Designing a nanobody against a Frankiaceae STAS protein

The target is the sulfate transporter/antisigma-factor antagonist STAS from Frankiaceae: MQVQAGQLRMSVTQSEREVIIILDGELDTRGRLRFRQQIHELLGRGGTDVVVDVGGLSAIDIAGMAALLRADLLLRGVHSTVRIRGASPAFMALLRSTGLTGRLHVEPGSRRPATGTPRATATSSAR

The starting nanobody, numbered sequentially rather than by an antibody scheme, is: QVQLQESGGGLVQPGGSLRLSCAASGTGGGRNAQGWYRQAPGKERELVASIFPGGITDYAESVEGRFTISRDNVKNTLYLQMNSLKPEDTAMYYCRDFISNSWGQGTQVTVSS

Here is the predicted structure of the unmutated complex.
């Protein structure tokens, strides 16, 4: 699949106990729609533990954070759970600035991004 | 076990409205997360609207602003109000209970001049 620079790249890995959604790039308008569609498919599986790995996100804004919260609310409605993995300090700062720190389950052990500075994140919407 | 029966489909002109109903019977259906799917000829079944405990609703982008899902917990009935219908909304519509994984048999909606 051809992916424009800066677009969300999403991969899904399933095990017996959990589904891991890996997000790379930017959770922009199209990325949020793709993510929403993936969440809709998980609704049909019933009680599933879902991990959303955000370590590859180059940027996140209030709309992207809201998309994550919405996924949590919907999946809880079908007895599933959502955990956030790989949150950067920038992700955590946004979470705190929006007052949503207690609304999402962020896994402990997120690494400092000093070694993983996302230079490709702002691909400046090329194309 | 939840049993679901749709009704309210029919033939309507573009711009028209229809209200679909999904009557639920059996144990536990009135509080479960439920939704409406549709399947057009030659296409995969897609979720178009869902309702969750607490009254939270969610919609596919293609129907947002035009369709409204609601539920009457006393009658144990799920509704889909469809306004501003387009030919692209033509499909067999199914209700689903996400918790019991129960489906109705479907009701046809045809939007055509």
């Amino acid at each position: 699949m051809q992916v424009q620079a800066g677009q969300l790249r999403m991969s899904v890995t399933q095990s017996e106990r959990e589904v891991i959604i890996i997000l790379d790039g930017e959770l922009d308008t199209r990325g949020r729609l793709r993510f929403r569609q993936q969440i809709h498919e998980l609704l049909g599986r019933g009680g599933t533990d879902v991990v959303v790995d955000v370590g590859g996100l180059s940027a996140i804004d209030i709309a992207g954070m809201a998309a994550l919260l919405r996924a949590d609310l919907l999946l809880r409605g079908v007895h599933s759970t959502v955990r956030i993995r790989g949150a950067s300090p920038a992700f955590m700062a946004l979470l705190r600035s929006t007052g949503l720190t207690g609304r999402l389950h962020v896994e402990p052990g997120s690494r400092r991004p000093a070694t993983g500075t996302p230079r490709a994140t702002a691909t400046s919407s090329a194309r | 076990q939840v049993q679901l029966q749709e009704s309210g489909g029919g033939l309507v002109q573009p711009g028209g409205s229809l209200r679909l109903s999904c009557a639920a019977s059996g144990t536990g259906g009135g509080r479960n997360a439920q939704g409406w799917y549709r399947q057009a000829p030659g296409k995969e079944r897609e979720l178009v609207a869902s309702i969750f405990p607490g009254g939270i609703t969610d919609y596919a982008e293609s129907v947002e602003g035009r369709f409204t899902i609601s539920r009457d917990n006393v009658k144990n009935t799920l509704y889909l109000q469809m306004n501003s219908l387009k030919p692209e909304d033509t499909a067999m519509y199914y209700c689903r209970d996400f918790i019991s994984n129960s489906w109705g048999q479907g009701t046809q909606v045809t939007v055509s001049s």

None of these binders has been made or tested, and every structure and binding effect described here is a computed prediction.

What does F98Y, in the binder's CDR3, do to the starting design?

Prediction: A large loss. F98 rests against the target's L43 and V78, whereas the tyrosine variant has no reliable docking position. The added hydroxyl may be hard to accommodate among these nonpolar side chains. The starting design remains the parent, the running best on which each trial builds.

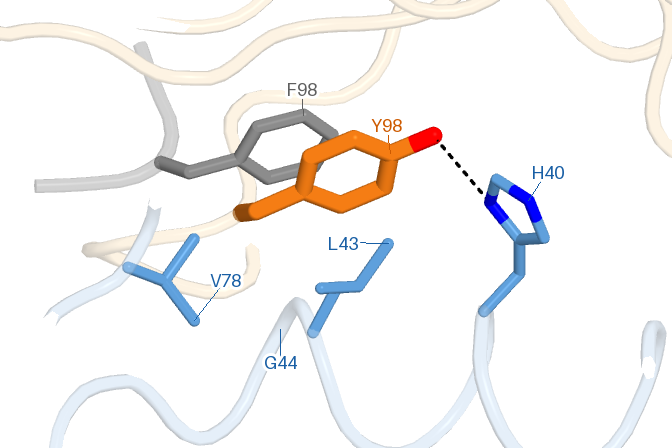
F98Y near target H40, L43, G44 and V78, with the old side chain gray, the new one orange and target residues blue. Each close-up shows one of several predicted models, with close polar atoms joined by dashes; the text goes by what most predictions agree on, which may be fewer bonds.

How does the binder respond to I56V in CDR2?

Prediction: It is expected to bind much more weakly, and the mutation is dropped. I56 only grazes the target's R70 and L74, yet with valine no dependable complex emerges. Such faint contacts do not explain so large an effect.

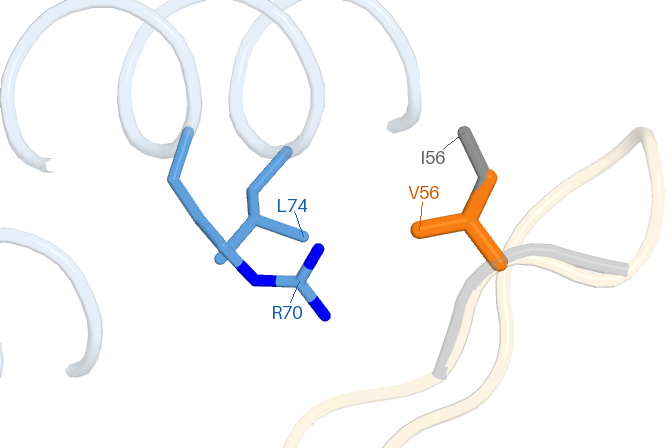
I56V overlaid on the parent's pose, with target R70 and L74.

What happens when F52Y in CDR2 is paired with R96D in CDR3?

Prediction: The pair brings a large loss and is set aside. In the parent, F52 lies against the target's L43, L74 and G77, and R96 hydrogen-bonds to the backbone of target G44. The variant's placement is uncertain. A hydroxyl on a nonpolar patch or the swap of arginine for a short acid could be responsible.

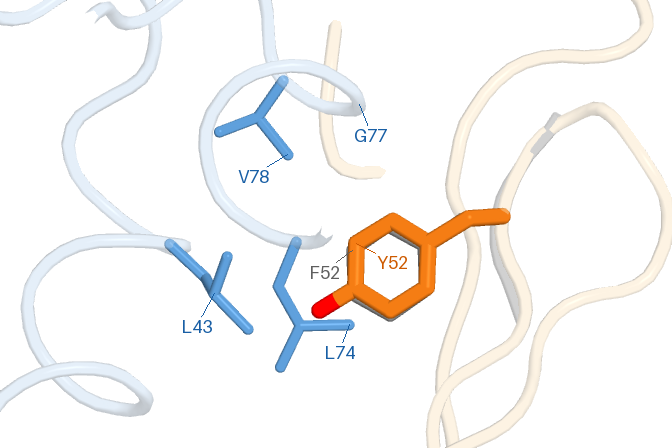
F52Y overlaid on the parent's pose, with target L43, L74, G77 and V78.

What comes of D58Y in CDR2?

Prediction: Binding is predicted to be far weaker, so aspartate stays. D58 forms salt bridges with the target's R36 and R70, hydrogen-bonds to its H40 and touches its L74. Tyrosine is bulky and uncharged, and the variant finds no convincing fit, probably because nothing now pairs with those arginines.

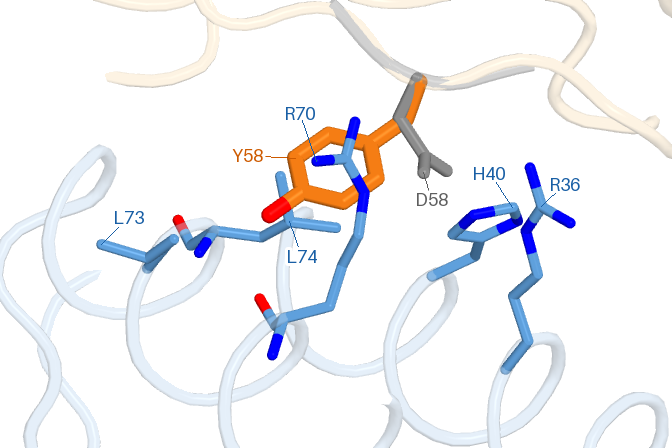
D58Y overlaid on the parent's pose, with target R36, H40, R70, L73 and L74.

Next door in CDR2, what is the effect of T57S?

Prediction: A loss, and the parent stands. T57 hydrogen-bonds to target R70 through its backbone, which serine shares, yet the variant cannot be placed reliably. Threonine's branched side chain may help hold that backbone in shape, though the contacts do not show this.

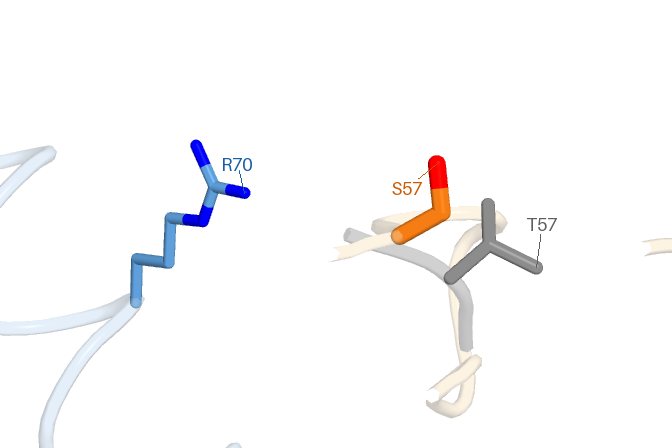
T57S with target R70.

How does F52L in CDR2 fare?

Prediction: A large gain, and this variant becomes the parent. Leucine keeps phenylalanine's contacts with target L74 and G77 but leaves L43, and the binder shifts. Framework residue L47 now meets target R36 and Q37, with a backbone hydrogen bond to Q37. Hydrogen bonds disappear between binder D58 and target H40, binder Y59 and target R36, and binder R96 and target G44. A smaller nonpolar side chain seems to let the whole nanobody settle better against the helices, even at the cost of those bonds.

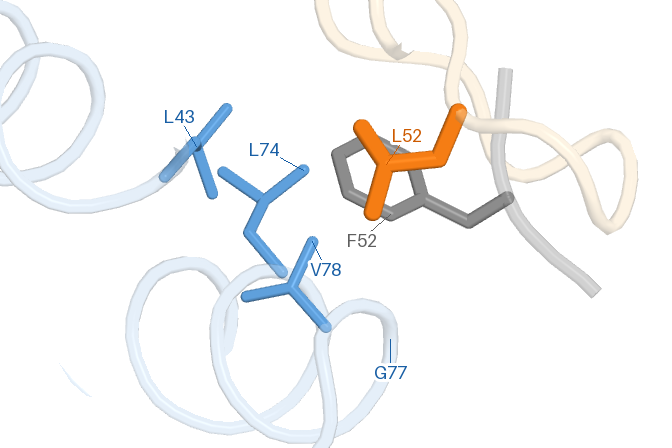
F52L with target L43, L74, G77 and V78.

On this parent, what does D58N do in CDR2?

Prediction: The variant is predicted to bind much more weakly and is discarded. D58 nestles among the target's R36, H40, R70 and L74, forming salt bridges with the arginines. Asparagine loses these bridges and, in a different pose, hydrogen-bonds to target H40 and touches L43 and L74. Since the two side chains are nearly the same size, charge is probably what matters.

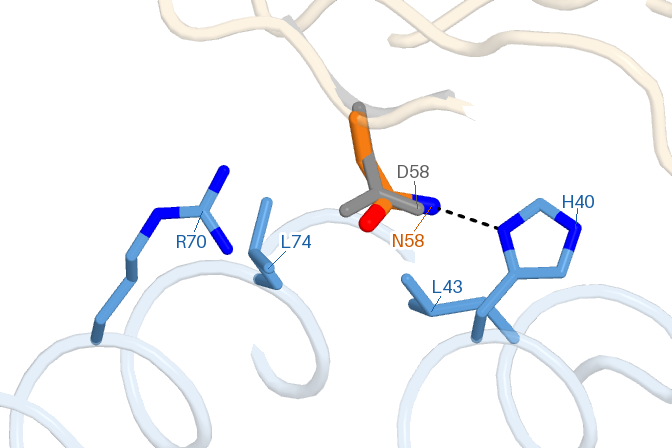
D58N with target H40, L43, R70 and L74, the parent overlaid on the variant's pose.

What follows from making F98Y and S100T together in CDR3?

Prediction: The double mutant is predicted to bind more tightly, and both mutations pass into the new parent. Y98 lies against target H40 and L43, just as F98 does, and neither serine nor threonine at 100 makes lasting contact. The contacts do not explain the gain, and neither mutation can take sole credit. F98Y alone gave a large predicted loss in the starting design, where the ring faced target L43 and V78, so its changed surroundings may be more tolerant of a hydroxyl.

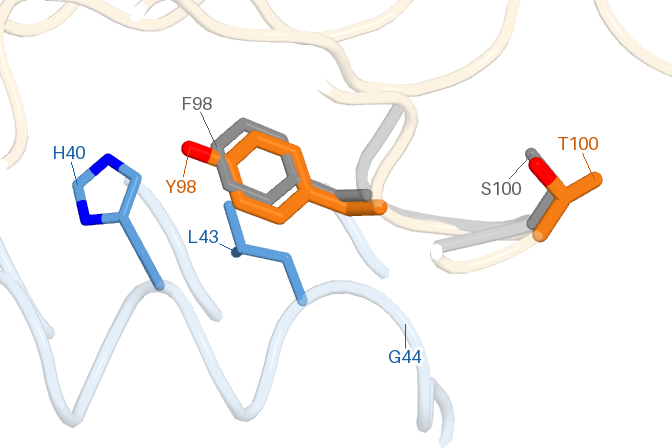
F98Y and S100T with target H40, L43 and G44.

What difference does I56T make in CDR2?

Prediction: Essentially none, and the parent is kept. Threonine touches target L73 as isoleucine does, while binder L52 picks up target L43. In this pose, a smaller and more polar branched side chain apparently serves about as well.

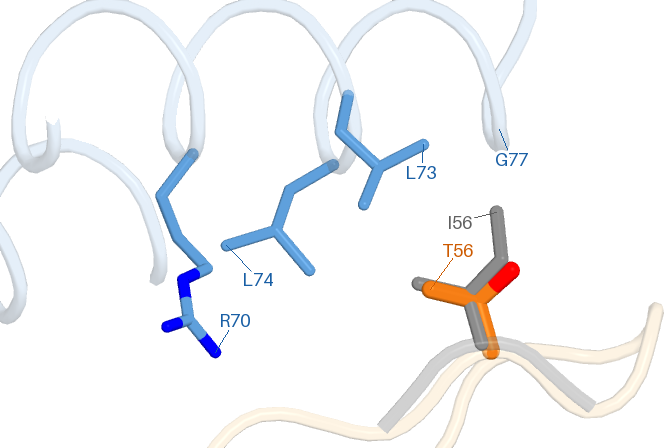
I56T with target R70, L73, L74 and G77.

How do the CDR2 mutations T57I and D58K act together?

Prediction: They produce a large loss, and neither is retained. The parent holds target R70 through the backbone of T57 and the charge of D58, which also pairs with target R36. The variant has no trustworthy docked arrangement. Lysine would plausibly be repelled by the arginines, although isoleucine's share of the effect is unknown.

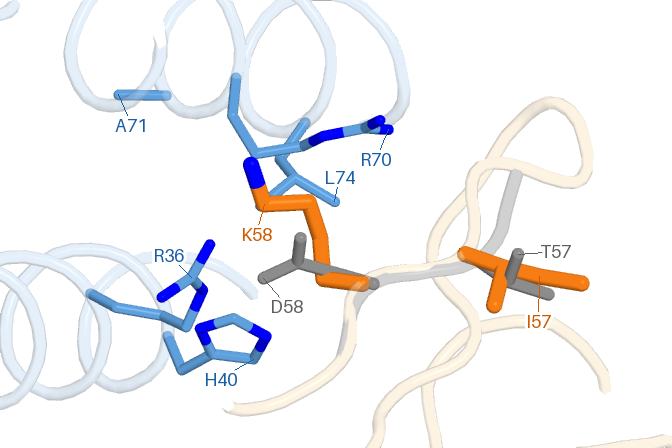
T57I and D58K overlaid on the parent's pose, with target R36, H40, R70, A71 and L74.

What results from combining S50A in CDR2 with Y98S in CDR3?

Prediction: Much weaker binding is expected, so the parent is unchanged. S50 hydrogen-bonds to target H40, and Y98 covers target H40 and L43. Their replacements only brush the target, A50 at L43 and S98 at V78. The binder slides: its L47 leaves target R36 and Q37 for L43 and a backbone hydrogen bond to H40, and its Y37 meets target G44. Both mutations remove a partner of the histidine, so either may contribute.

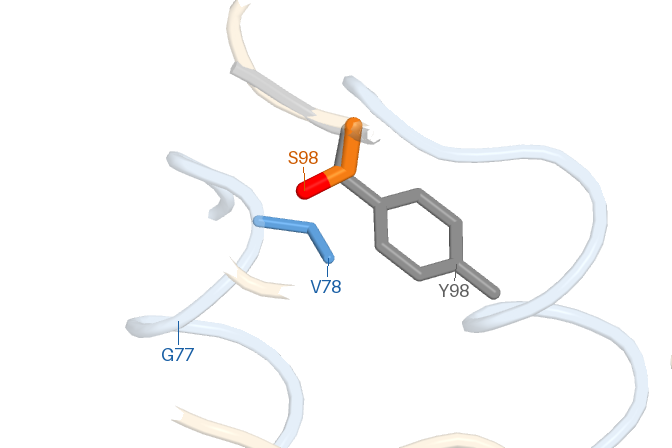
Y98S with target G77 and V78, the parent overlaid on the variant's pose.

What about I56Y in CDR2 alongside I99S in CDR3?

Prediction: This pair gives a loss and is not carried forward. Y56 extends isoleucine's contact with target L73 to L74, and binder L52 reaches target L43. However, binder T57 loses its backbone hydrogen bond to target R70, and binder D58 leaves target H40. Position 99, already faint against target L43 and G44, now only skims G44. The ring may displace its CDR2 neighbors, but I99S could also play a part.

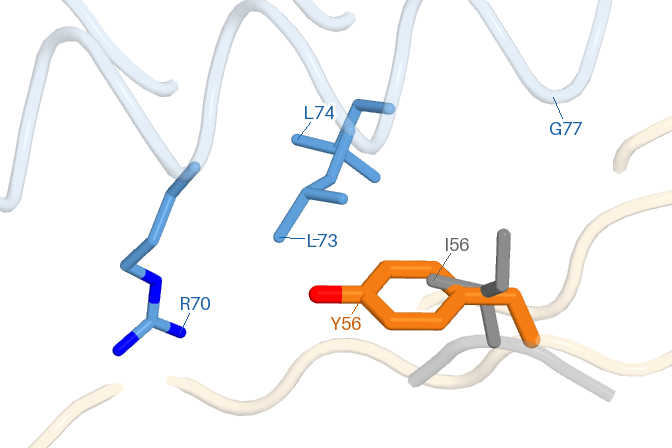
I56Y with target R70, L73, L74 and G77.

How does Y98N in CDR3 affect binding?

Prediction: A large loss, so tyrosine stays. Asparagine hydrogen-bonds to the backbone of target H40 but gives up the ring's contact with H40 and L43. The new bond appears to be a poor substitute for that broad surface.

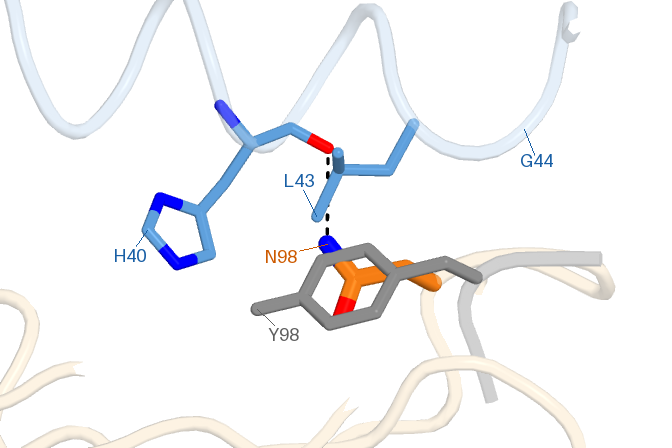
Y98N with target H40, L43 and G44.

What does I56V in CDR2 do on the current parent?

Prediction: Binding is predicted to stay about the same, and isoleucine is kept. Valine preserves the contact with target L73, and binder L52 adds target L43. The same mutation caused a large predicted loss in the starting design, which suggests that tolerance here depends on the rest of the interface.

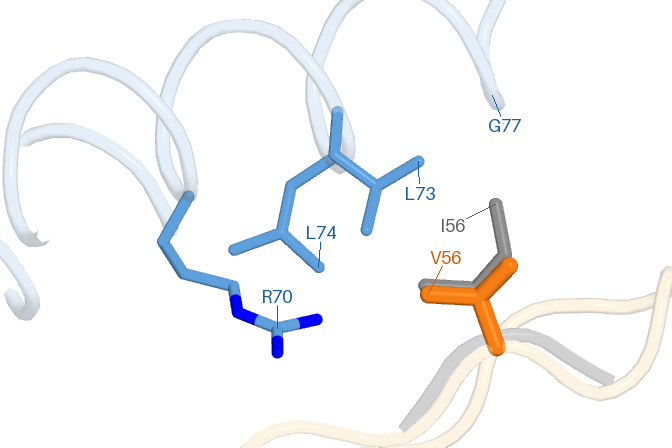
I56V with target R70, L73, L74 and G77.

Where do Y98R and I99V, both in CDR3, leave the design?

Prediction: It is modelled as binding far more weakly, and both are rejected. R98 touches target H40 and hydrogen-bonds to its side chain and backbone, but lacks tyrosine's contact with target L43. V99 keeps only isoleucine's faint touch on target G44, while binder D58 gains a hydrogen bond to target H40. As with Y98N, extra hydrogen bonding seems unable to replace the ring, though I99V is not tested alone.

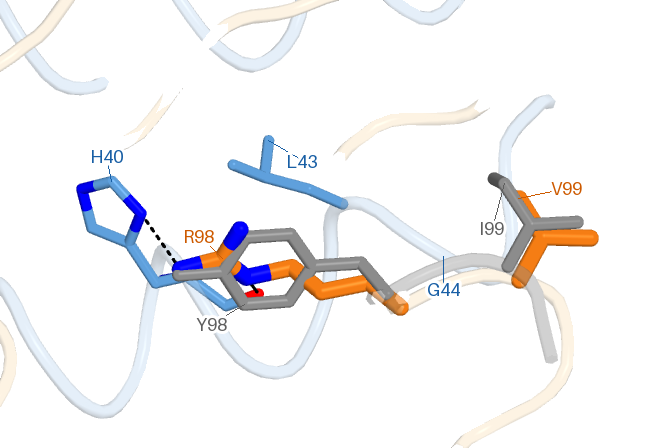
Y98R and I99V with target H40, L43 and G44.

What happens with D58I in CDR2 plus Y98N in CDR3?

Prediction: The outcome is a large loss, leaving the parent in place. Isoleucine cannot make aspartate's salt bridges to target R36 and R70, and asparagine removes the ring from target H40 and L43. No reliable complex is found. Y98N alone already gives a large predicted loss, so the cost of D58I cannot be separated out.

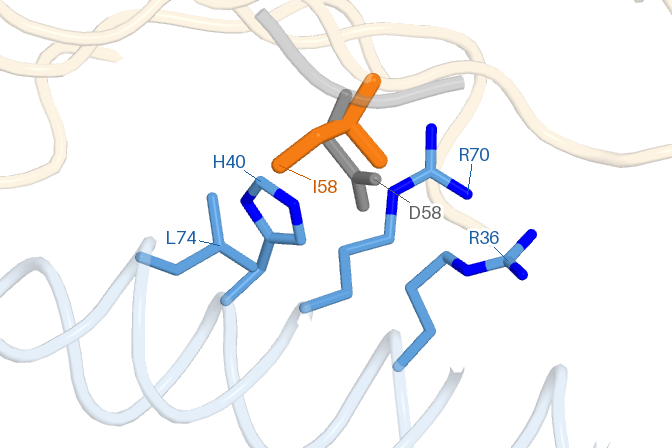
D58I overlaid on the parent's pose, with target R36, H40, R70 and L74.

The best design overall carries F52L, F98Y and S100T. It has a confidently modelled interface and is predicted to bind much more tightly than the starting nanobody.

Its sequence is: QVQLQESGGGLVQPGGSLRLSCAASGTGGGRNAQGWYRQAPGKERELVASILPGGITDYAESVEGRFTISRDNVKNTLYLQMNSLKPEDTAMYYCRDYITNSWGQGTQVTVSS

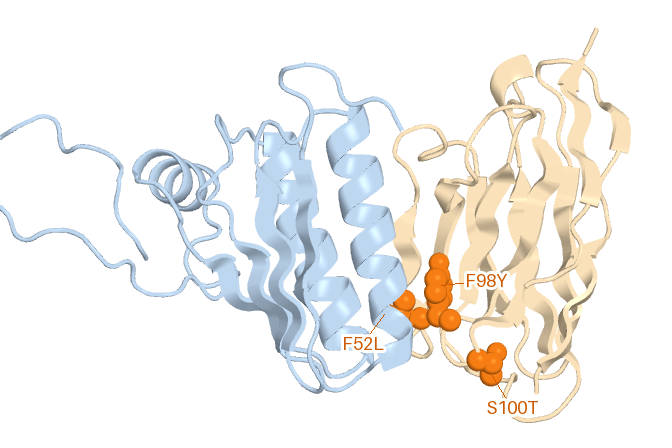
The final complex, with the target pale blue, the binder pale orange and the side chains that differ from the start as orange spheres.

Against this helical face, the predictions favor a binder with aspartate at 58 to pair with target R36 and R70, threonine at 57 with its backbone bonded to target R70, and leucine at 52 against target L74, G77 and V78. They also favor an aromatic ring at 98 over target H40 and L43, in the best design a tyrosine accompanied by T100. Around these, binder S50 hydrogen-bonds to target H40, and binder L47 lies along target R36, Q37 and H40. Binder E61 and R96 form salt bridges with target R32 and E41, respectively, though their individual value is untested. Binder position 56, beside target L73, accepts isoleucine, valine or threonine in the final pose.

The predictions argue against removing the negative charge at binder position 58, shrinking 57 to serine, keeping an aromatic ring at 52, or trading the ring at 98 for a nonaromatic polar side chain, even one that adds hydrogen bonds.